Tuning a minibinder against an ASCH domain-containing protein

The starting design is a 67-residue minibinder, modelled against an ASCH domain-containing protein from Enterobacterales.

Starting design: SEPEFEMDADILEEIEEQLAEYLEENGNGDSEEILAEFLKMLREHGVHLSDSDAAWLLELIIQVLSN

Target: MQQLTLVPRLMPAVRSGEKTSTIRWQEGDITMGPLRLVNQHDETDAVIVWVTQVDTLRLSEVAATLGKQEEWPDEVLLEGMREHYPEIRLSSEVQLITHLTPAETLQKLTKQ

Predicted structure:
Amino acid sequence: MQQLTLVPRLMPAVRSGEKTSTIRWQEGDITMGPLRLVNQHDETDAVIVWVTQVDTLRLSEVAATLGKQEEWPDEVLLEGMREHYPEIRLSSEVQLITHLTPAETLQKLTKQ
Amino acid sequence: SEPEFEMDADILEEIEEQLAEYLEENGNGDSEEILAEFLKMLREHGVHLSDSDAAWLLELIIQVLSN
Repeated sequence: MQQLTLVPRLMPAVRSGEKTSTIRWQEGDITMGPLRLVNQHDETDAVIVWVTQVDTLRLSEVAATLGKQEEWPDEVLLEGMREHYPEIRLSSEVQLITHLTPAETLQKLTKQ
Repeated sequence: SEPEFEMDADILEEIEEQLAEYLEENGNGDSEEILAEFLKMLREHGVHLSDSDAAWLLELIIQVLSN
């Protein structure tokens, strides 16, 4: 199963289904299907989600794509991304990975 | 985008209830023992998965039960 690390403070929002996307730069290709998101400081703390869409776009376009222009002005987004990617720029091409909630992921496996 | 396996929704619900009951009685501290019991539950319901598919399905069910 493909996996990505996640900062510990974002794990609760993913578990609750409040957060359904993640932005990655130069971390290799993520494909549609199951994805294990792992707390970067605790490998026993993980959540499984289902990837439904992977977009390649410029970092500067992500806020508008998600409808978060008021929450993520350029300087806030760049500061957050540079915590993990010190050399990232607004012109950098990123993957925007969209996924189901954990509950929706479980339902994906059922037949009616 | 198709899942590798699918399960009857009623069977999944029954397994979720059995697993929740097992964890309430036994705790979730021994992952190997929990996986062995989960595999037994799957077989009792006629569900045949590889150990790897069963392991991540178990993880998925537990994360939903804990939310």

The binder's third helix lays Trp56, Leu60 and Val64 across a mostly nonpolar target patch that includes Ile48, Leu106 and Leu109. On that helix, Glu59 forms a salt bridge with target Arg36, and Gln63 hydrogen-bonds to the backbone of target Ile48. The binder's opening loop runs past target Trp50, Leu109 and Lys111, and its first helix meets target Leu106 and Thr110. All structures and outcomes here are computed predictions, not laboratory findings.

Each step changes the current lead, the best binder so far.

1. Q: What does L12K/E59A do to the starting design? A: It ranks far lower, with no reliable placement on the target. Binder Leu12 rests on target Leu106, where lysine would put a charge against a nonpolar surface. Alanine cannot keep the salt bridge from binder Glu59 to target Arg36. Either change could be responsible.

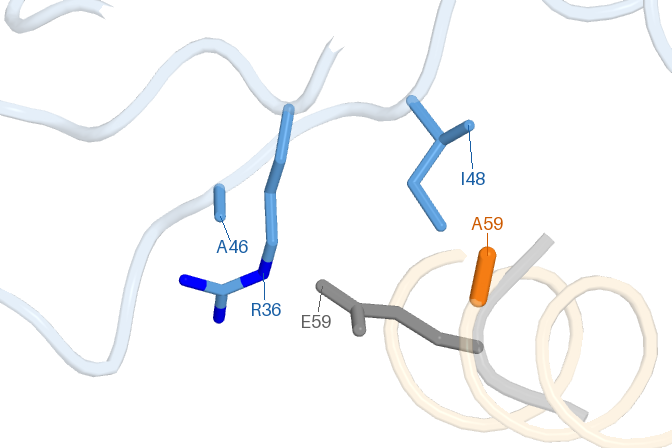
E59A laid onto the earlier pose near target Arg36 and Ile48, with the old side chain gray, the new one orange and target residues blue. These views use one predicted model apiece and draw its polar contacts as dashes; the discussion ignores those that don't recur across predictions.

2. Q: How does Q63Y fare? A: It is predicted to diminish binding sharply. Binder Gln63 fits against target Val47, Ile48 and Pro102, while the variant finds no convincing fit. A tyrosine ring may be too bulky here and unable to reproduce the hydrogen bond to the target's backbone.

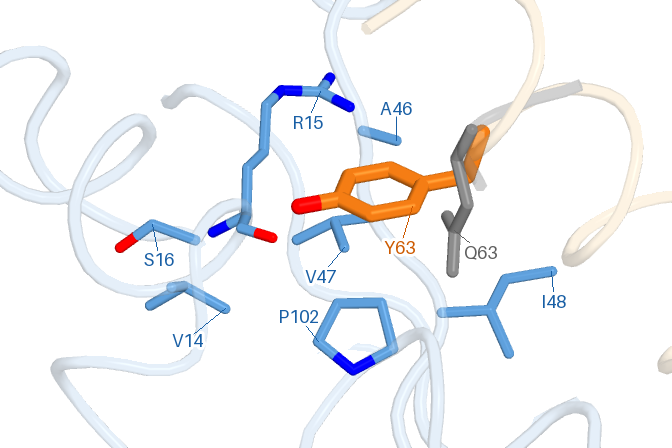
Q63Y laid onto the earlier pose, near target Arg15, Val47, Ile48 and Pro102.

3. Q: What about Q63D at the same position? A: It ranks higher and becomes the current lead. Binder Asp63 gives up the contacts with target Ile48 and Pro102, keeps Val47 and forms a salt bridge with Arg15. That charge pairing probably outweighs the lost hydrogen bond. Binder Asn67 now leans on target Arg15 instead of bonding to its backbone, binder Leu60 reaches target Pro102, and binder Glu6 meets target Leu109.

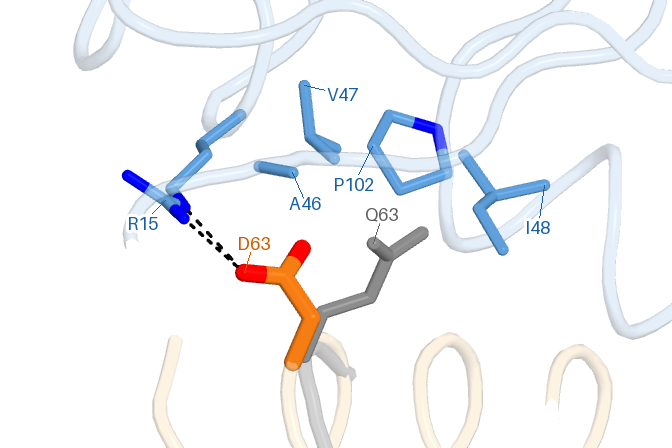
Q63D with target Arg15, Val47, Ile48 and Pro102.

4. Q: What follows from D8E in the opening loop? A: The design ranks far lower. Binder Asp8 only grazes target Lys111, and glutamate keeps its charge while adding a little length, yet the placement becomes uncertain. The contacts do not explain the drop.

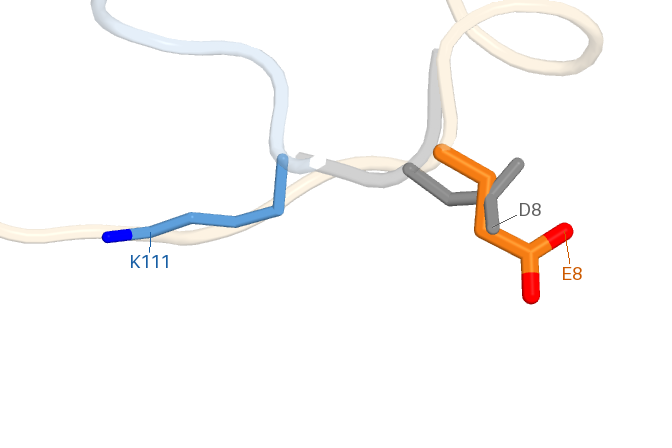
D8E beside target Lys111.

5. Q: How does the current lead respond to D63N? A: Predicted binding is greatly diminished, and no dependable complex emerges. Asparagine matches binder Asp63 in size but lacks the charge that pairs with target Arg15. It may also be too short for the backbone bond that glutamine makes, leaving it with neither interaction.

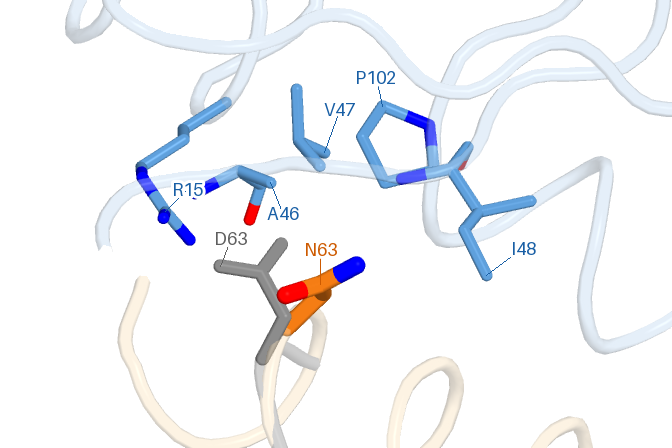
D63N with target Arg15, Val47 and Ile48.

6. Q: What is the effect of A9K in the first helix? A: It is predicted to boost binding and is carried forward. Binder Lys9 keeps alanine's backbone-to-backbone hydrogen bond with target Lys111, and elsewhere binder Trp56 picks up target Pro34. The lysine itself adds no contact, so the reason for the gain is unclear.

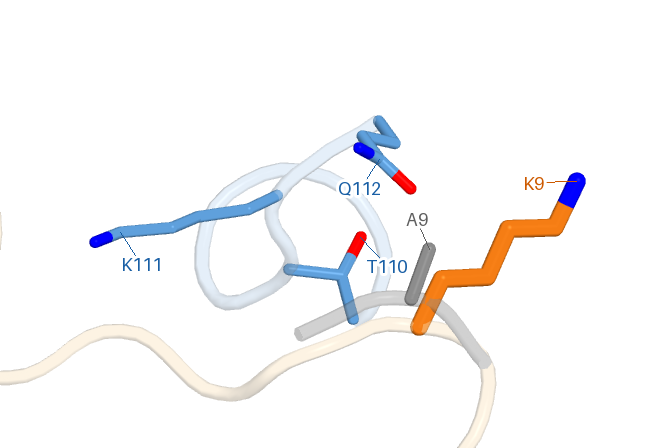
A9K beside target Thr110, Lys111 and Gln112.

7. Q: Where does S1M/E59Y rank? A: Far lower, without a trustworthy position on the target. Binder Ser1 only brushes the surface around target Met32, whereas binder Glu59 pairs with target Arg36. Losing that salt bridge is a plausible cause, though the changes are not tested separately.

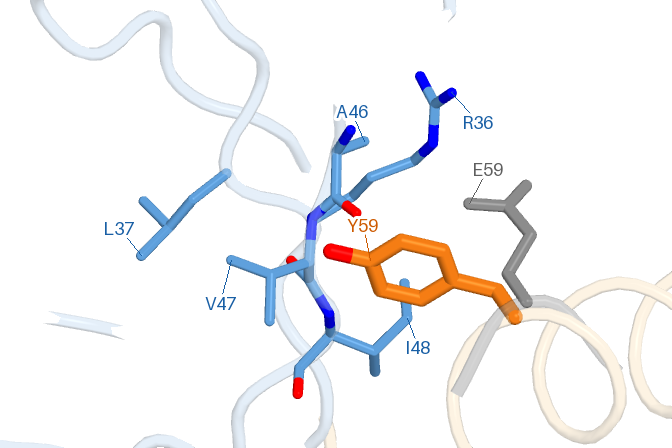
E59Y laid onto the earlier pose, near target Arg36, Ala46 and Ile48.

8. Q: What happens with D63Y/N67S? A: The pair is predicted to diminish binding severely, and the docking becomes uncertain. Binder Asp63 and Asn67 both lie against target Arg15. Tyrosine removes the negative charge and serine shortens the neighbouring side chain, so both may loosen the hold on that arginine.

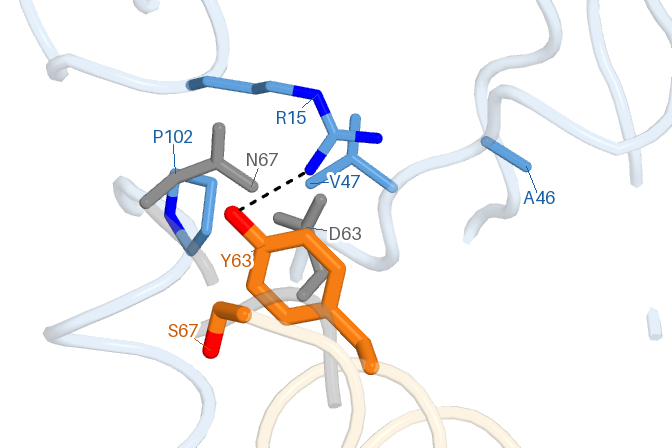
D63Y/N67S with target Arg15, Val47 and Pro102.

9. Q: How does E59D/D63I compare with the current lead? A: It ranks much lower, with no settled binding mode. Aspartate keeps the charge of binder Glu59 but may fall short of target Arg36. Isoleucine cannot replace the salt bridge from binder Asp63 to target Arg15, so both charge pairs are at risk.

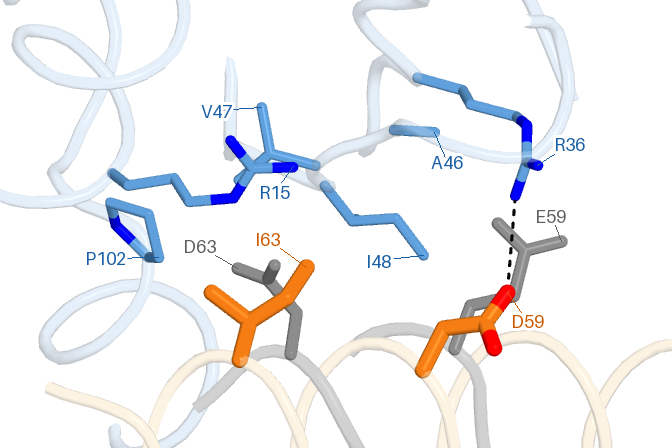
E59D/D63I with target Arg15, Arg36, Val47 and Ile48.

10. Q: What does S1N/E6T do in the opening loop? A: It ranks higher, and both changes stay. Where serine hardly makes contact, binder Asn1 settles against target Met32 and hydrogen-bonds through its backbone to target Lys108. Binder Thr6 rests on target Leu109 as glutamate does. Binder Asp63 loses its close fit with target Arg15 but keeps the salt bridge. A better anchored chain end may help, although neither change can be credited alone.

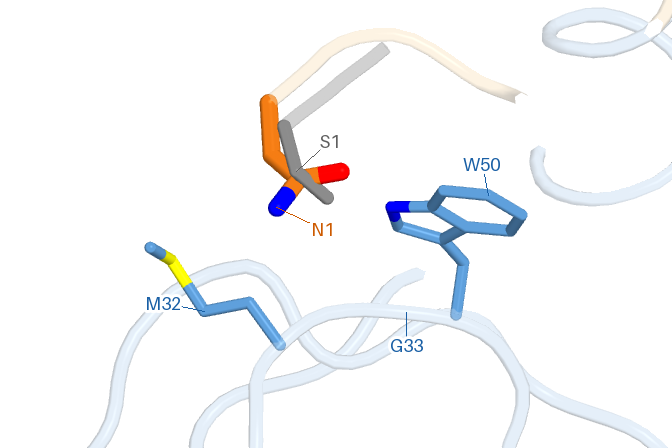
S1N with target Met32, Gly33 and Trp50.

11. Q: What comes of D8W/V64I? A: It ranks far lower and cannot be placed with confidence. Binder Val64 nestles against target Pro102 and Leu106, where isoleucine may be too large. Tryptophan also puts a bulky ring in place of binder Asp8, which just skims target Lys111. Either could disturb the fit.

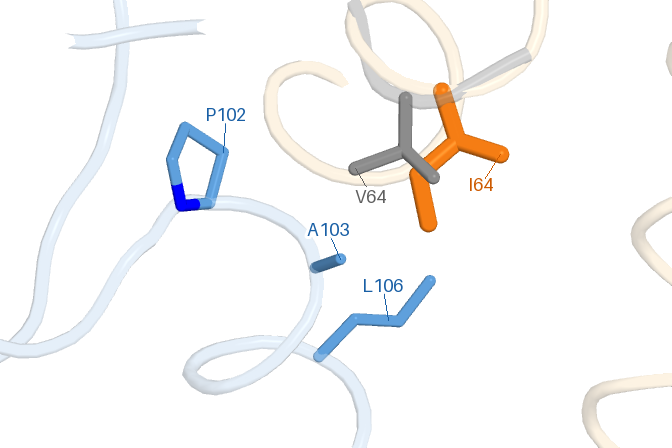
V64I laid onto the earlier pose, near target Pro102, Ala103 and Leu106.

12. Q: How does E2Y/E59K turn out? A: It is predicted to diminish binding greatly, leaving no reliable complex. Binder Glu2 has only a glancing contact with target Trp50, but binder Glu59 lies on target Ile48 and pairs with target Arg36. A lysine there would probably repel the arginine, though the tyrosine may contribute too.

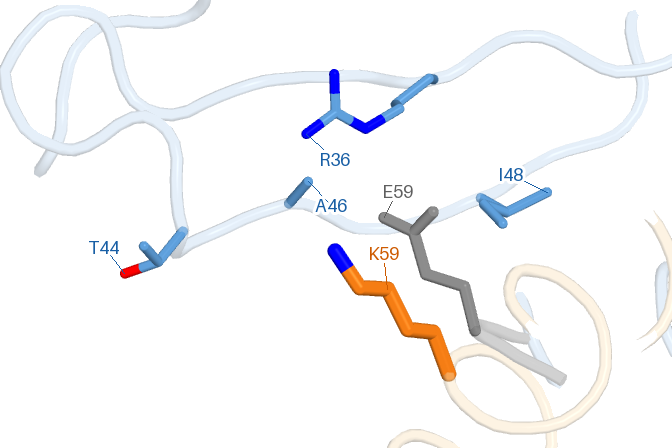
E59K with target Arg36, Ala46 and Ile48.

13. Q: What does E2N do on its own? A: It ranks far lower. Binder Asn2 grazes target Trp50 just as glutamate does, and binder Asp63 even regains its close fit with target Arg15. These contacts do not account for the loss, although the missing negative charge might matter at longer range.

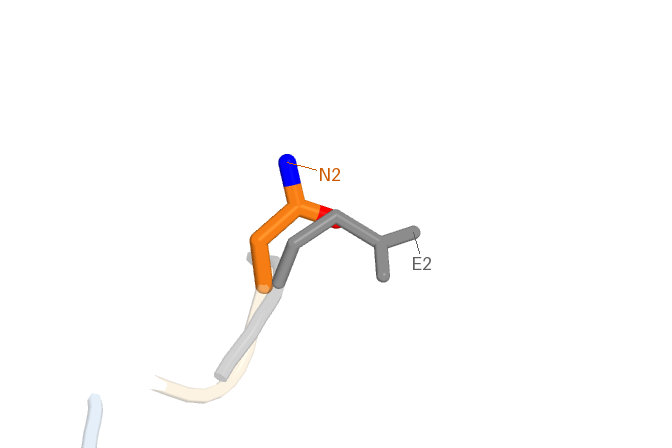
E2N, with no target residue close enough to be drawn.

14. Q: And N1L, at the start of the chain? A: It ranks lower. Binder Leu1 still rests on target Met32, but the backbone hydrogen bond to target Lys108 disappears, while binder Asp63 again sits closer to target Arg15. Leucine may shift the chain end without gaining enough nonpolar contact to compensate.

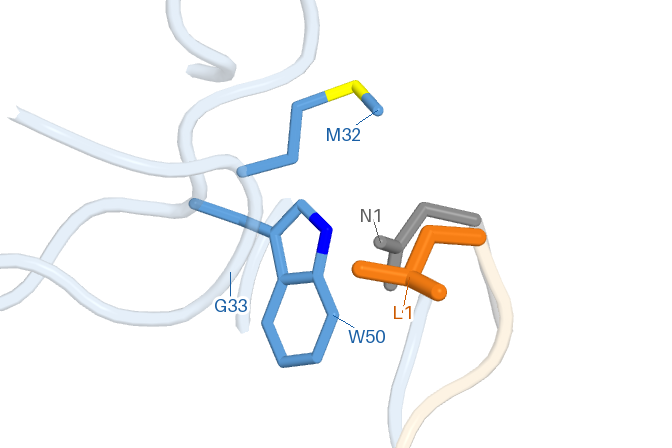
N1L with target Met32, Gly33 and Trp50.

15. Q: What is the result of K9R/L12A in the first helix? A: Predicted binding diminishes steeply, and the binder's position becomes doubtful. Arginine could in principle keep the backbone bond from binder Lys9 to target Lys111. Alanine, however, removes most of the side chain that binder Leu12 lays on target Leu106 and Thr110. That is the likelier cause, but it is not isolated.

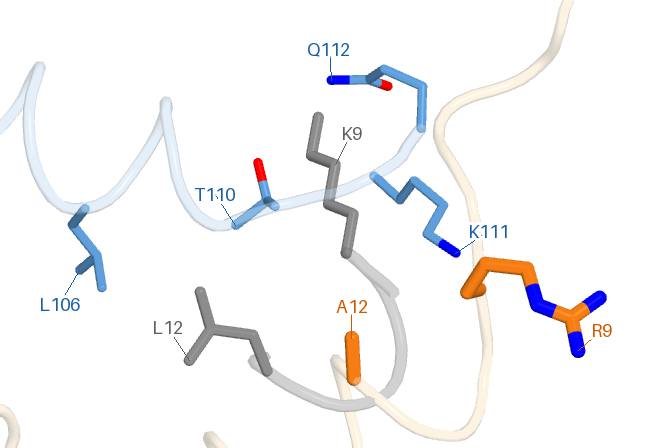
K9R/L12A laid onto the earlier pose, near target Leu106, Thr110 and Lys111.

16. Q: How does L60D affect the design? A: It ranks much lower, with no credible fit. Binder Leu60 sits centrally, among target Ile48, Pro102, Thr105 and Leu106. Aspartate would bury a charge there with no positive partner, which is probably costly.

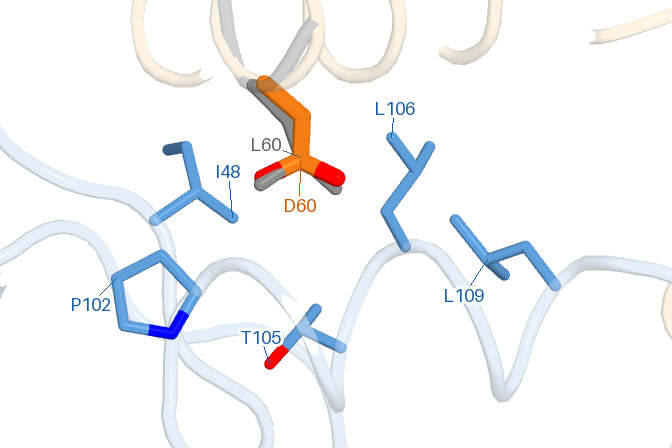
L60D laid onto the earlier pose, near target Ile48, Pro102, Thr105 and Leu106.

17. Q: What about E59S/L60F? A: This pair is predicted to diminish binding by a wide margin, and its placement is unresolved. Serine gives up the salt bridge from binder Glu59 to target Arg36. Phenylalanine stays nonpolar but may crowd the space that binder Leu60 fills. Their effects cannot be separated.

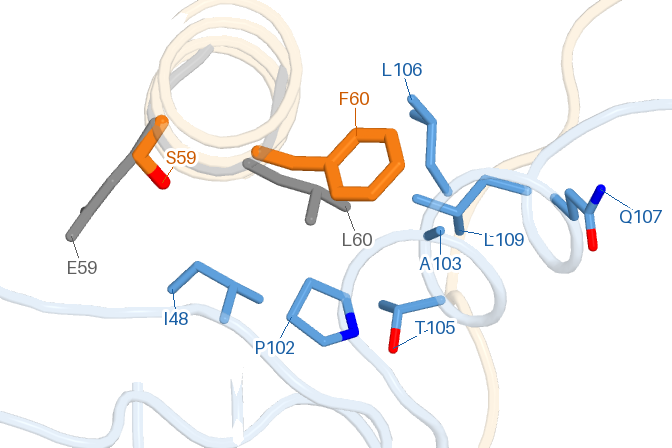
E59S/L60F laid onto the earlier pose, near target Ile48, Pro102, Thr105 and Leu106.

18. Q: Where does M7I/D8E rank? A: Higher, so it becomes the current lead. Binder Ile7 keeps methionine's backbone hydrogen bonds to target Leu109 and Lys111. Binder Glu8 forms a salt bridge with target Lys111, which the shorter aspartate scarcely reaches. Binder Lys9 also settles on target Thr110, and binder Asp63 on target Arg15. Since D8E alone ranks far lower in step 4, its effect seems to depend on context, whether Ile7 or the other changes kept since then.

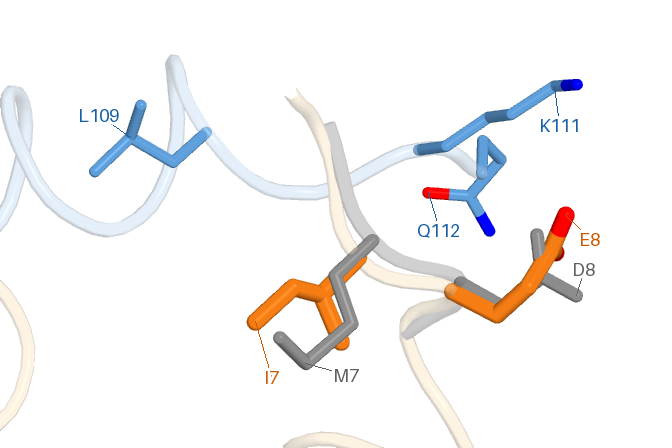
M7I/D8E with target Leu109, Lys111 and Gln112.

The best design overall carries S1N/E6T/M7I/D8E/A9K/Q63D. It ranks far higher than the starting design, and its interface is predicted with confidence.

Final design: NEPEFTIEKDILEEIEEQLAEYLEENGNGDSEEILAEFLKMLREHGVHLSDSDAAWLLELIIDVLSN

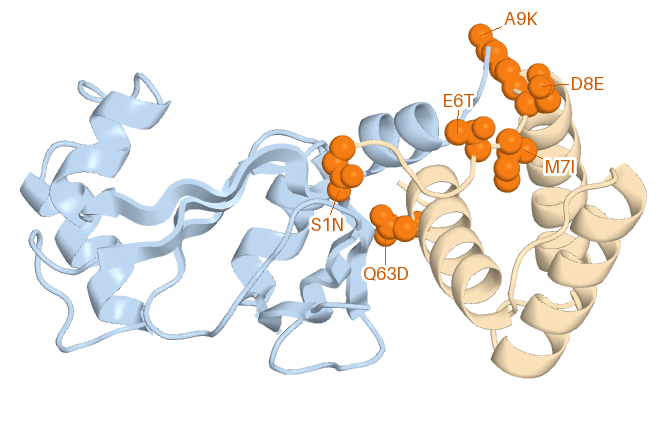
The whole final complex, with the target pale blue, the binder pale orange and the side chains that differ from the start as orange spheres.

What does this target want from a binder? The predictions favor a nonpolar centre, with binder Leu12, Trp56, Leu60, Ile61 and Val64 covering the patch around target Ile48, Pro102, Leu106 and Leu109. Beside it they favor acidic side chains facing positive ones: binder Asp63 at target Arg15, binder Glu59 at target Arg36 and, in the final loop sequence, binder Glu8 at target Lys111. Binder Pro3, Phe5 and Thr6 gather on target Leu109, and binder Asn1 is preferred to leucine beside target Met32. Binder positions 7 and 9 hold the target's tail through backbone hydrogen bonds.

The predictions disfavor aspartate at binder position 60, asparagine or tyrosine at 63, and asparagine in place of Glu2, despite its faint contact. They also suggest keeping binder Leu12, Glu59 and Val64, although these are only ever replaced alongside another change.